# Nanobody mutations against a DUF995 domain-containing protein

The target was a DUF995 domain-containing protein from Hydrogenophaga.

Target sequence: MRALLSVLLLPLSAMAQSAMPTEFPADTAPISDEALTERMAGKVYRAKLTDGATWRLEYKKNGYAFLNTGTGFSDSGKWSAKQGQLCSEWSRIASSCLETRTNSEAVYIKRATGEVVALRPD

Starting nanobody, numbered sequentially along the chain: QVQLVESGGGLVQAGGSLRLSCAASGSTSSIYYMGWYRQAPGKERELVAAIITRSGTTYYADSVKGRFTISRDNAKNTVYLQMNSLKPEDTAVYYCAAESSPTLTLYWGQGTQVTVSS

All structures and binding outcomes below came from computation, and none was measured.

Trial 1. Y33->A/T103->V changed a CDR1 tyrosine that lay against target M20 and T113, and a CDR3 threonine whose backbone hydrogen-bonded to that of target A94. The pair was predicted to impair binding severely. No reliable pose emerged, and the effects of the two mutations could not be separated.

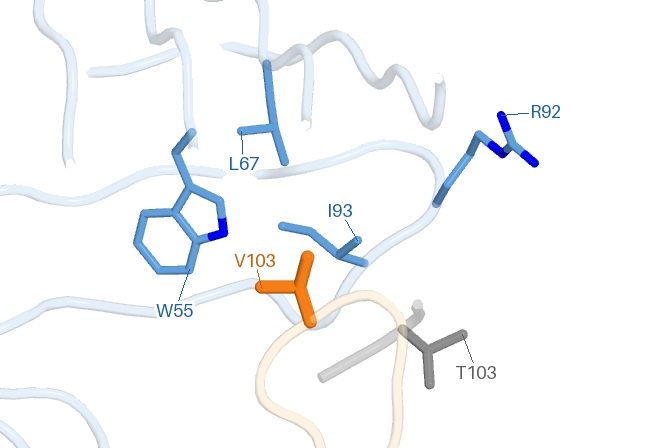
T103->V laid onto the earlier pose near target W55, R92 and I93, with the old side chain gray, the new one orange and target residues blue. Throughout, dashed lines are the polar contacts of just the one model drawn; only those that persist from model to model count as bonds in the text.

Trial 2. Y33->D/L104->F replaced the same tyrosine, along with a CDR3 leucine that touched target W55. Predicted binding was greatly impaired, and the variant could not be placed with confidence. A carboxylate may have been a poor neighbor for the nonpolar target M20, though neither mutation was tested alone.

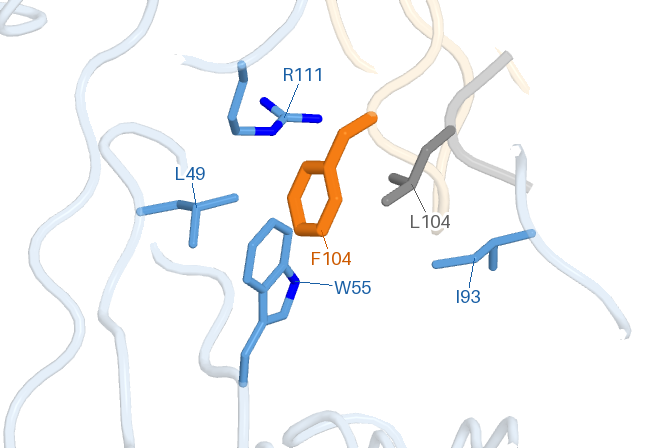
L104->F laid onto the earlier pose near target L49, W55 and I93.

Trial 3. E99->S removed a CDR3 glutamate that formed a salt bridge with target R111 and rested against target T113. This was predicted to impair binding sharply. The pose was uncertain, but a short, neutral serine presumably could not replace the charge pairing.

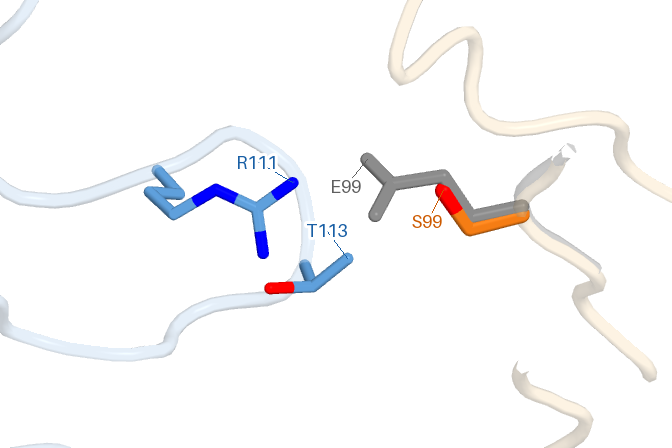
E99->S laid onto the earlier pose beside target R111 and T113.

Trial 4. Y59->A/L104->W trimmed a CDR2 tyrosine lying on target M20 and T22 and enlarged the leucine next to target W55. Together they were predicted to improve binding, and the variant replaced the starting design as the incumbent. Binder A59 still touched target M20, while binder W104 spread across target L49, W55, F73 and I93. Binder T57 gained contact with target T50, and binder T103 traded its backbone bond for packing against target I93. The broad indole plausibly covered this hydrophobic patch better than leucine, but either mutation could have supplied the gain.

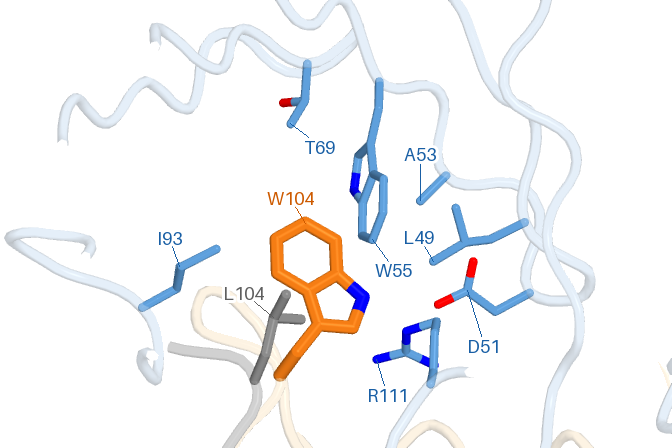
L104->W among target L49, W55, I93 and R111.

Trial 5. W104->Y/L106->D altered the tryptophan on that patch and a CDR3 leucine that contacted target A112. The model predicted heavily impaired binding and gave no dependable pose. The smaller ring, the new charge beside a nonpolar residue, or both may have been responsible.

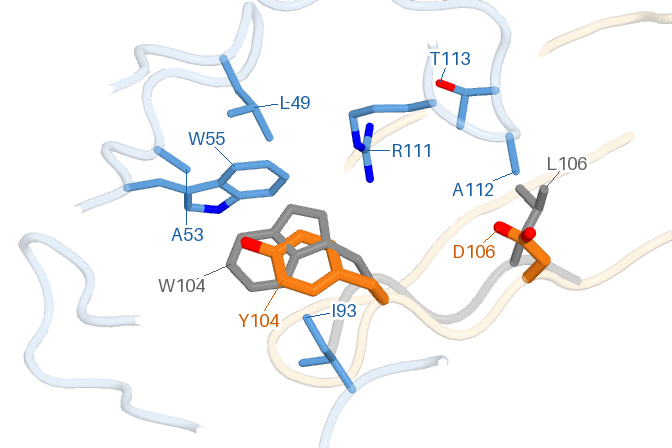
W104->Y/L106->D laid onto the earlier pose near target L49, W55, I93 and A112.

Trial 6. T57->S took a methyl group from a CDR2 residue that sat against target A19 and T50. Binding was predicted to improve, and the mutation joined the incumbent. The serine only grazed target S18, A19, M20 and T50. Elsewhere, binder Y32 gained packing against target L49 and hydrogen bonds to target E115 and the T50 backbone, while binder Y37, T103 and W104 lost packing against target T113, I93 and F73, respectively. The smaller side chain may have let CDR1 settle closer to the target.

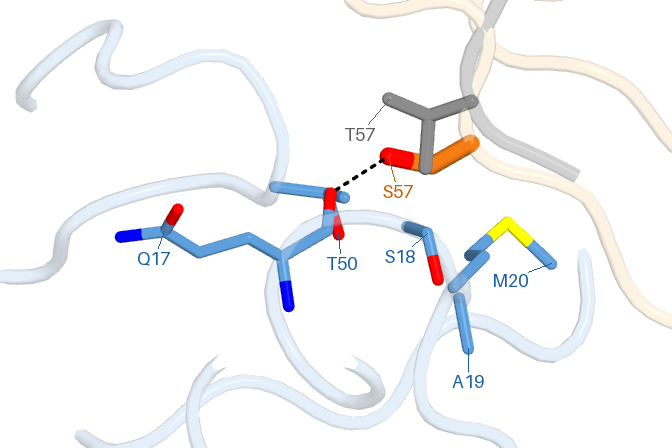
T57->S beside target S18, A19, M20 and T50.

Trial 7. R54->M replaced a CDR2 arginine that lay against target D51 and formed a salt bridge with it. The mutation was predicted to impair binding. Methionine made only marginal contact with that aspartate, probably because it offered a flexible chain without the complementary charge.

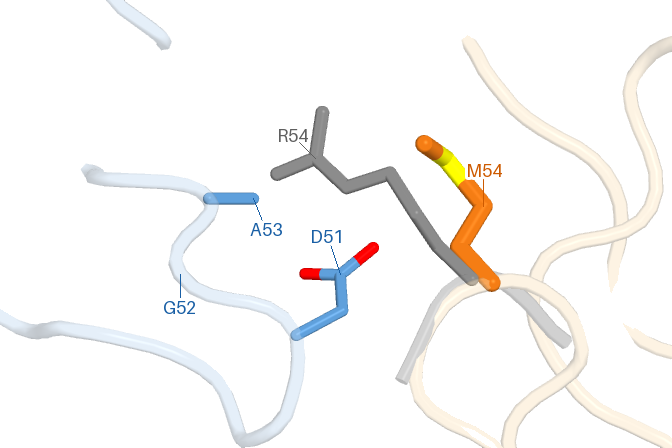
R54->M near target D51, G52 and A53.

Trial 8. I52->R put a long, charged side chain where a CDR2 isoleucine had nestled against target M20, T50 and D51. It was predicted to impair binding greatly. The arginine packed against target M20, L49 and D51 and formed salt bridges with target D51 and E115, but it also approached the positive target R111. Binder Y32 lost its contacts with target L49, T50 and D51. Repulsion and the disturbed tyrosine likely outweighed the new salt bridges.

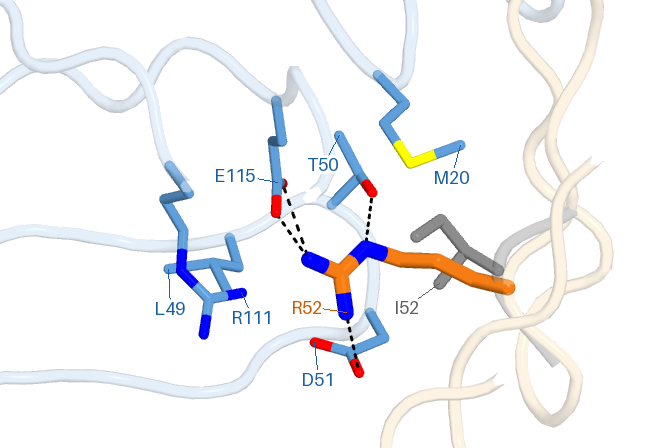
I52->R among target M20, D51, R111 and E115.

Trial 9. R54->F exchanged the arginine paired with target D51 for an aromatic residue. Predicted binding was strongly impaired. Phenylalanine found no stable contact, and binder Y32 lost its hold on target L49, T50 and E115, although binder Y37, L47 and T103 gained packing. Losing the salt bridge may have allowed the whole interface to shift.

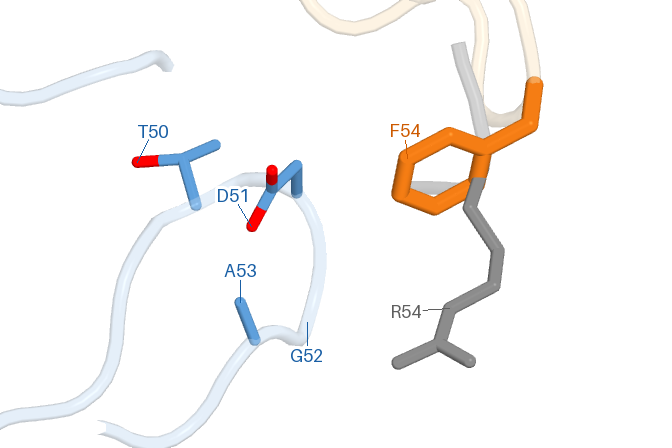
R54->F near target T50, D51 and A53.

Trial 10. A50->E lengthened a CDR2 alanine that only brushed target M20. This was predicted to impair binding severely, and no trustworthy pose was obtained. There may have been little room, and no suitable partner, for a carboxylate beside the methionine.

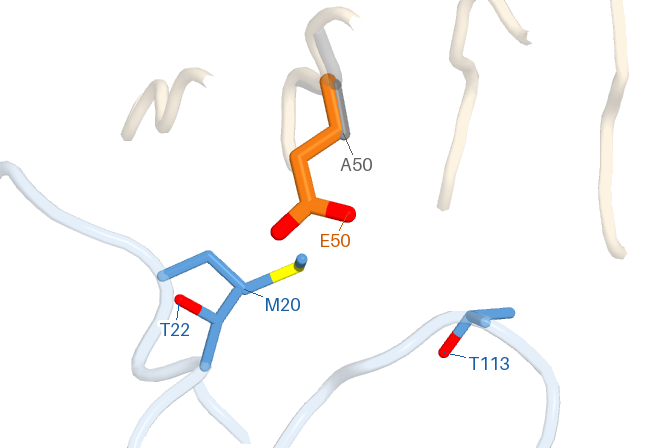
A50->E laid onto the earlier pose near target M20, T22 and T113.

Trial 11. L106->S replaced a leucine that by then made only light contact with target A112 and T113. The prediction was for greatly impaired binding, with no reliable placement of the nanobody. Such faint contacts did not explain the loss; the leucine may also have supported the shape of CDR3.

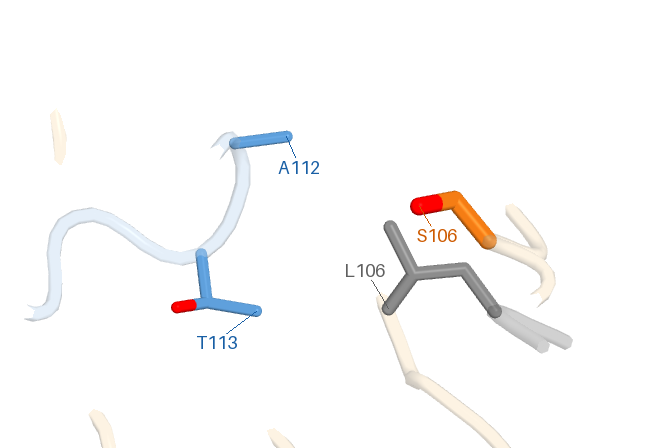
L106->S beside target A112 and T113.

Trial 12. Y33->L changed the tyrosine that lay on target M20 and T113 and, in this incumbent, hydrogen-bonded to the target T113 backbone. The mutation was predicted to improve binding and was carried forward. Leucine kept the packing without the hydrogen bond, and binder Y37 again packed against target T113. A compact hydrophobic fit apparently mattered more here than the hydroxyl.

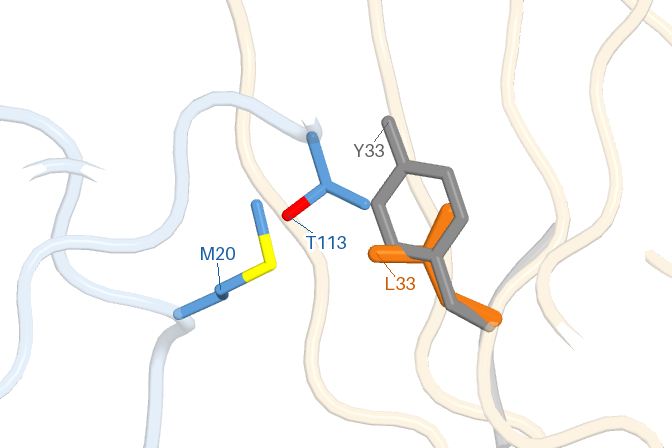
Y33->L beside target M20 and T113.

Trial 13. E99->V made a nonpolar residue of the glutamate that paired with target R111 and touched target T113. Binding was predicted to be impaired. Valine retained the threonine contact but not the salt bridge. Binder T103 regained its backbone bond to target A94 and binder W104 reached target R111, seemingly too little to offset the missing charge.

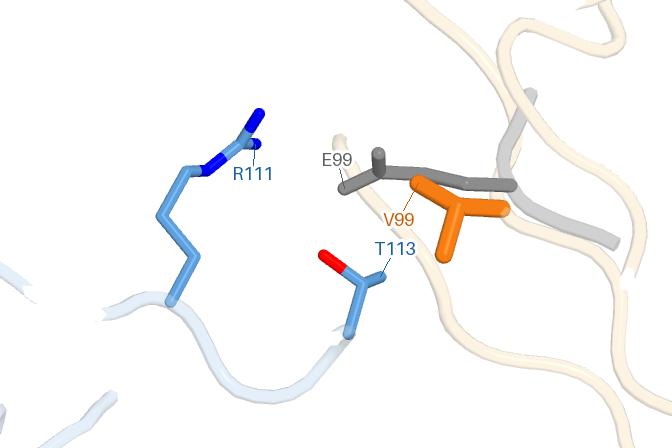
E99->V beside target R111 and T113.

Trial 14. P102->S/W104->G replaced a CDR3 proline resting on target F73 and the tryptophan covering target L49, W55 and I93. The combination was predicted to impair binding. Serine scarcely reached target F73, and glycine only skimmed target A94. Lost hydrophobic packing was the likely cause, perhaps with added loop flexibility, but each mutation's share was unknown.

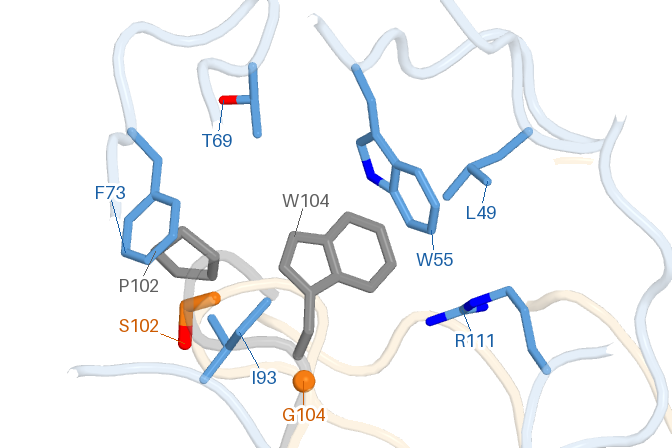
P102->S/W104->G near target L49, W55, F73 and I93.

Trial 15. L33->Q placed a polar amide where leucine had met target M20 and T113. The model predicted impaired binding. Glutamine packed against target T113 and hydrogen-bonded to it but left target M20, which binder A50 now contacted. This suggested that nonpolar contact from position 33 to the methionine was worth more than a hydrogen bond.

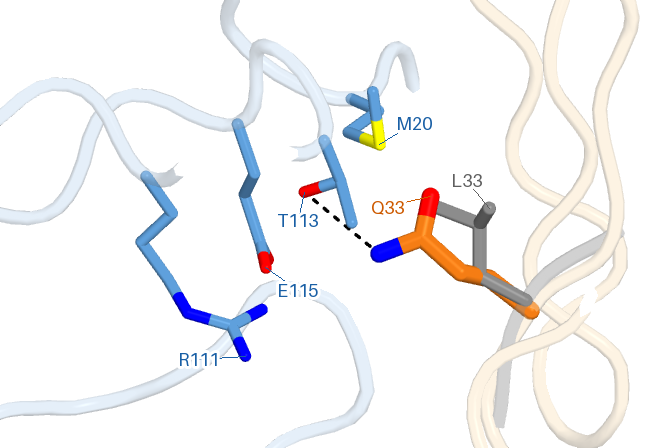
L33->Q near target M20, T113 and E115.

Trial 16. E99->S, now in the incumbent carrying L33, again removed the glutamate that engaged target R111 and T113. It was predicted to impair binding by a wide margin. Serine hardly touched target T113, and binder Y32 lost its contacts with target L49, T50 and E115. Gains elsewhere, including a hydrogen bond from binder W104 to target D51, did not compensate. Every replacement at this position pointed to the salt bridge as an anchor.

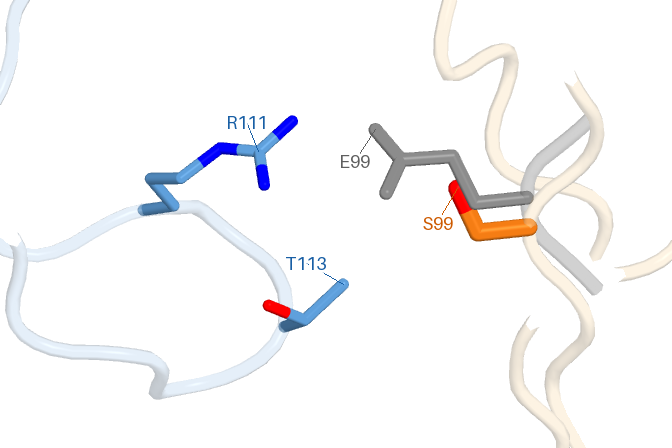
E99->S beside target R111 and T113.

Trial 17. R54->F was repeated in an incumbent whose arginine only grazed target D51. Predicted binding was impaired, though less than in trial 9. Phenylalanine grazed the same residue, so the contacts did not account for the result. Longer-range attraction between arginine and aspartate may still have contributed.

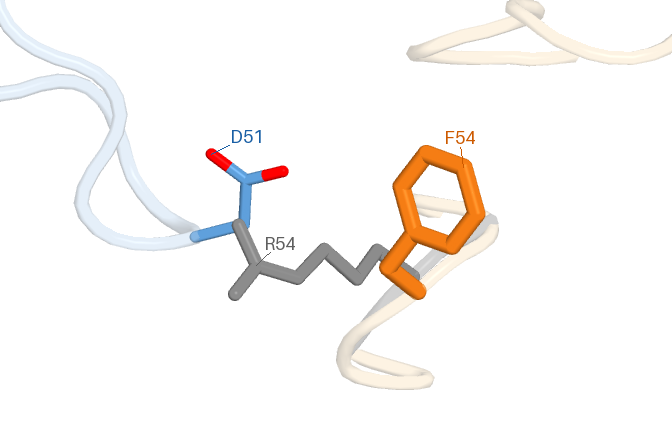
R54->F beside target D51.

Trial 18. T58->L changed a CDR2 residue whose backbone hydrogen-bonded to that of target M20. It was predicted to leave binding essentially unchanged, and the incumbent kept its threonine. Leucine preserved that bond, added a backbone bond to target S18 and touched target Q17. The position probably tolerated the swap because it worked mainly through its backbone.

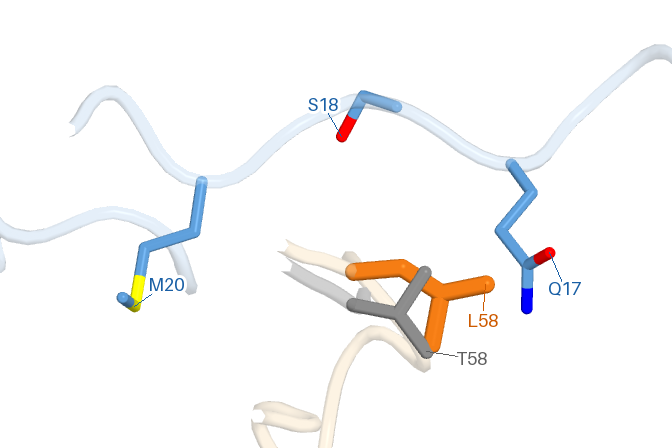
T58->L near target Q17, S18 and M20.

Trial 19. S57->V/A59->Q enlarged CDR2 residues that touched target A19 and M20, respectively. The pair was predicted to impair binding severely. Valine contacted target A19, M20 and T50, while glutamine lay against target M20 and T22 and hydrogen-bonded to the methionine's backbone. CDR3 also gained contacts, and binder D62 moved away from the like-charged target E23. None of this explained the loss, although bulkier side chains may have strained the fit of CDR2.

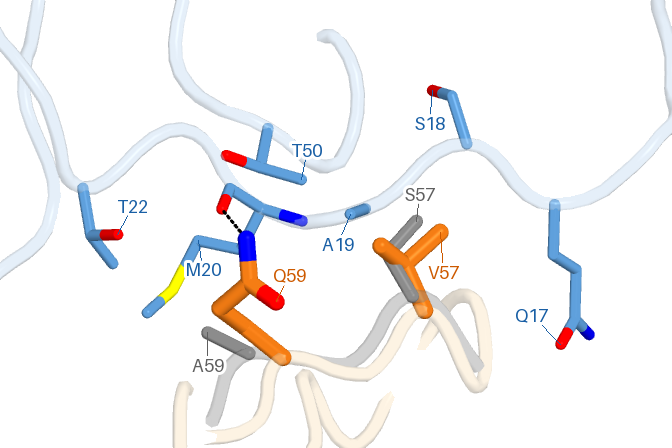
S57->V/A59->Q near target A19, M20, T22 and T50.

The best design was the incumbent from trial 12, carrying Y33->L/T57->S/Y59->A/L104->W. These mutations were predicted to improve binding greatly over the start, with a confidently modelled interface.

Final sequence: QVQLVESGGGLVQAGGSLRLSCAASGSTSSIYLMGWYRQAPGKERELVAAIITRSGSTAYADSVKGRFTISRDNAKNTVYLQMNSLKPEDTAVYYCAAESSPTWTLYWGQGTQVTVSS

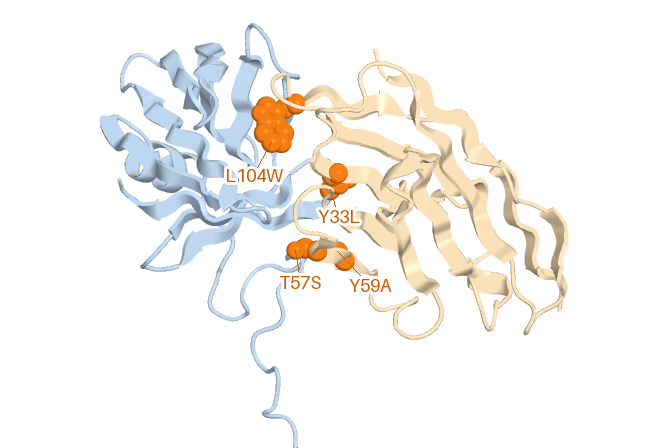
The final complex, with the target pale blue, the binder pale orange and side chains that differ from the start as orange spheres.

Overall, the predictions favored a binder with hydrophobic side chains at several sites: leucine at 33 against target M20 and T113, tryptophan at 104 over target L49, W55 and I93, proline at 102 on target F73, and leucine at 106 beside target T113. They favored glutamate at 99 opposite target R111 and arginine at 54 near target D51. Binder Y32, Y37, I52 and the backbone at 58 supplied further packing and hydrogen bonds, and small residues were preferred at binder positions 50, 57 and 59, along target A19 and M20. The evidence for positions 59, 102 and 104 came only from paired mutations. The predictions disfavored neutralizing binder position 54 or 99, adding charged bulk at 50 or 52, and replacing the leucine at 33 or 106 with a polar residue, even where such a change created new contacts.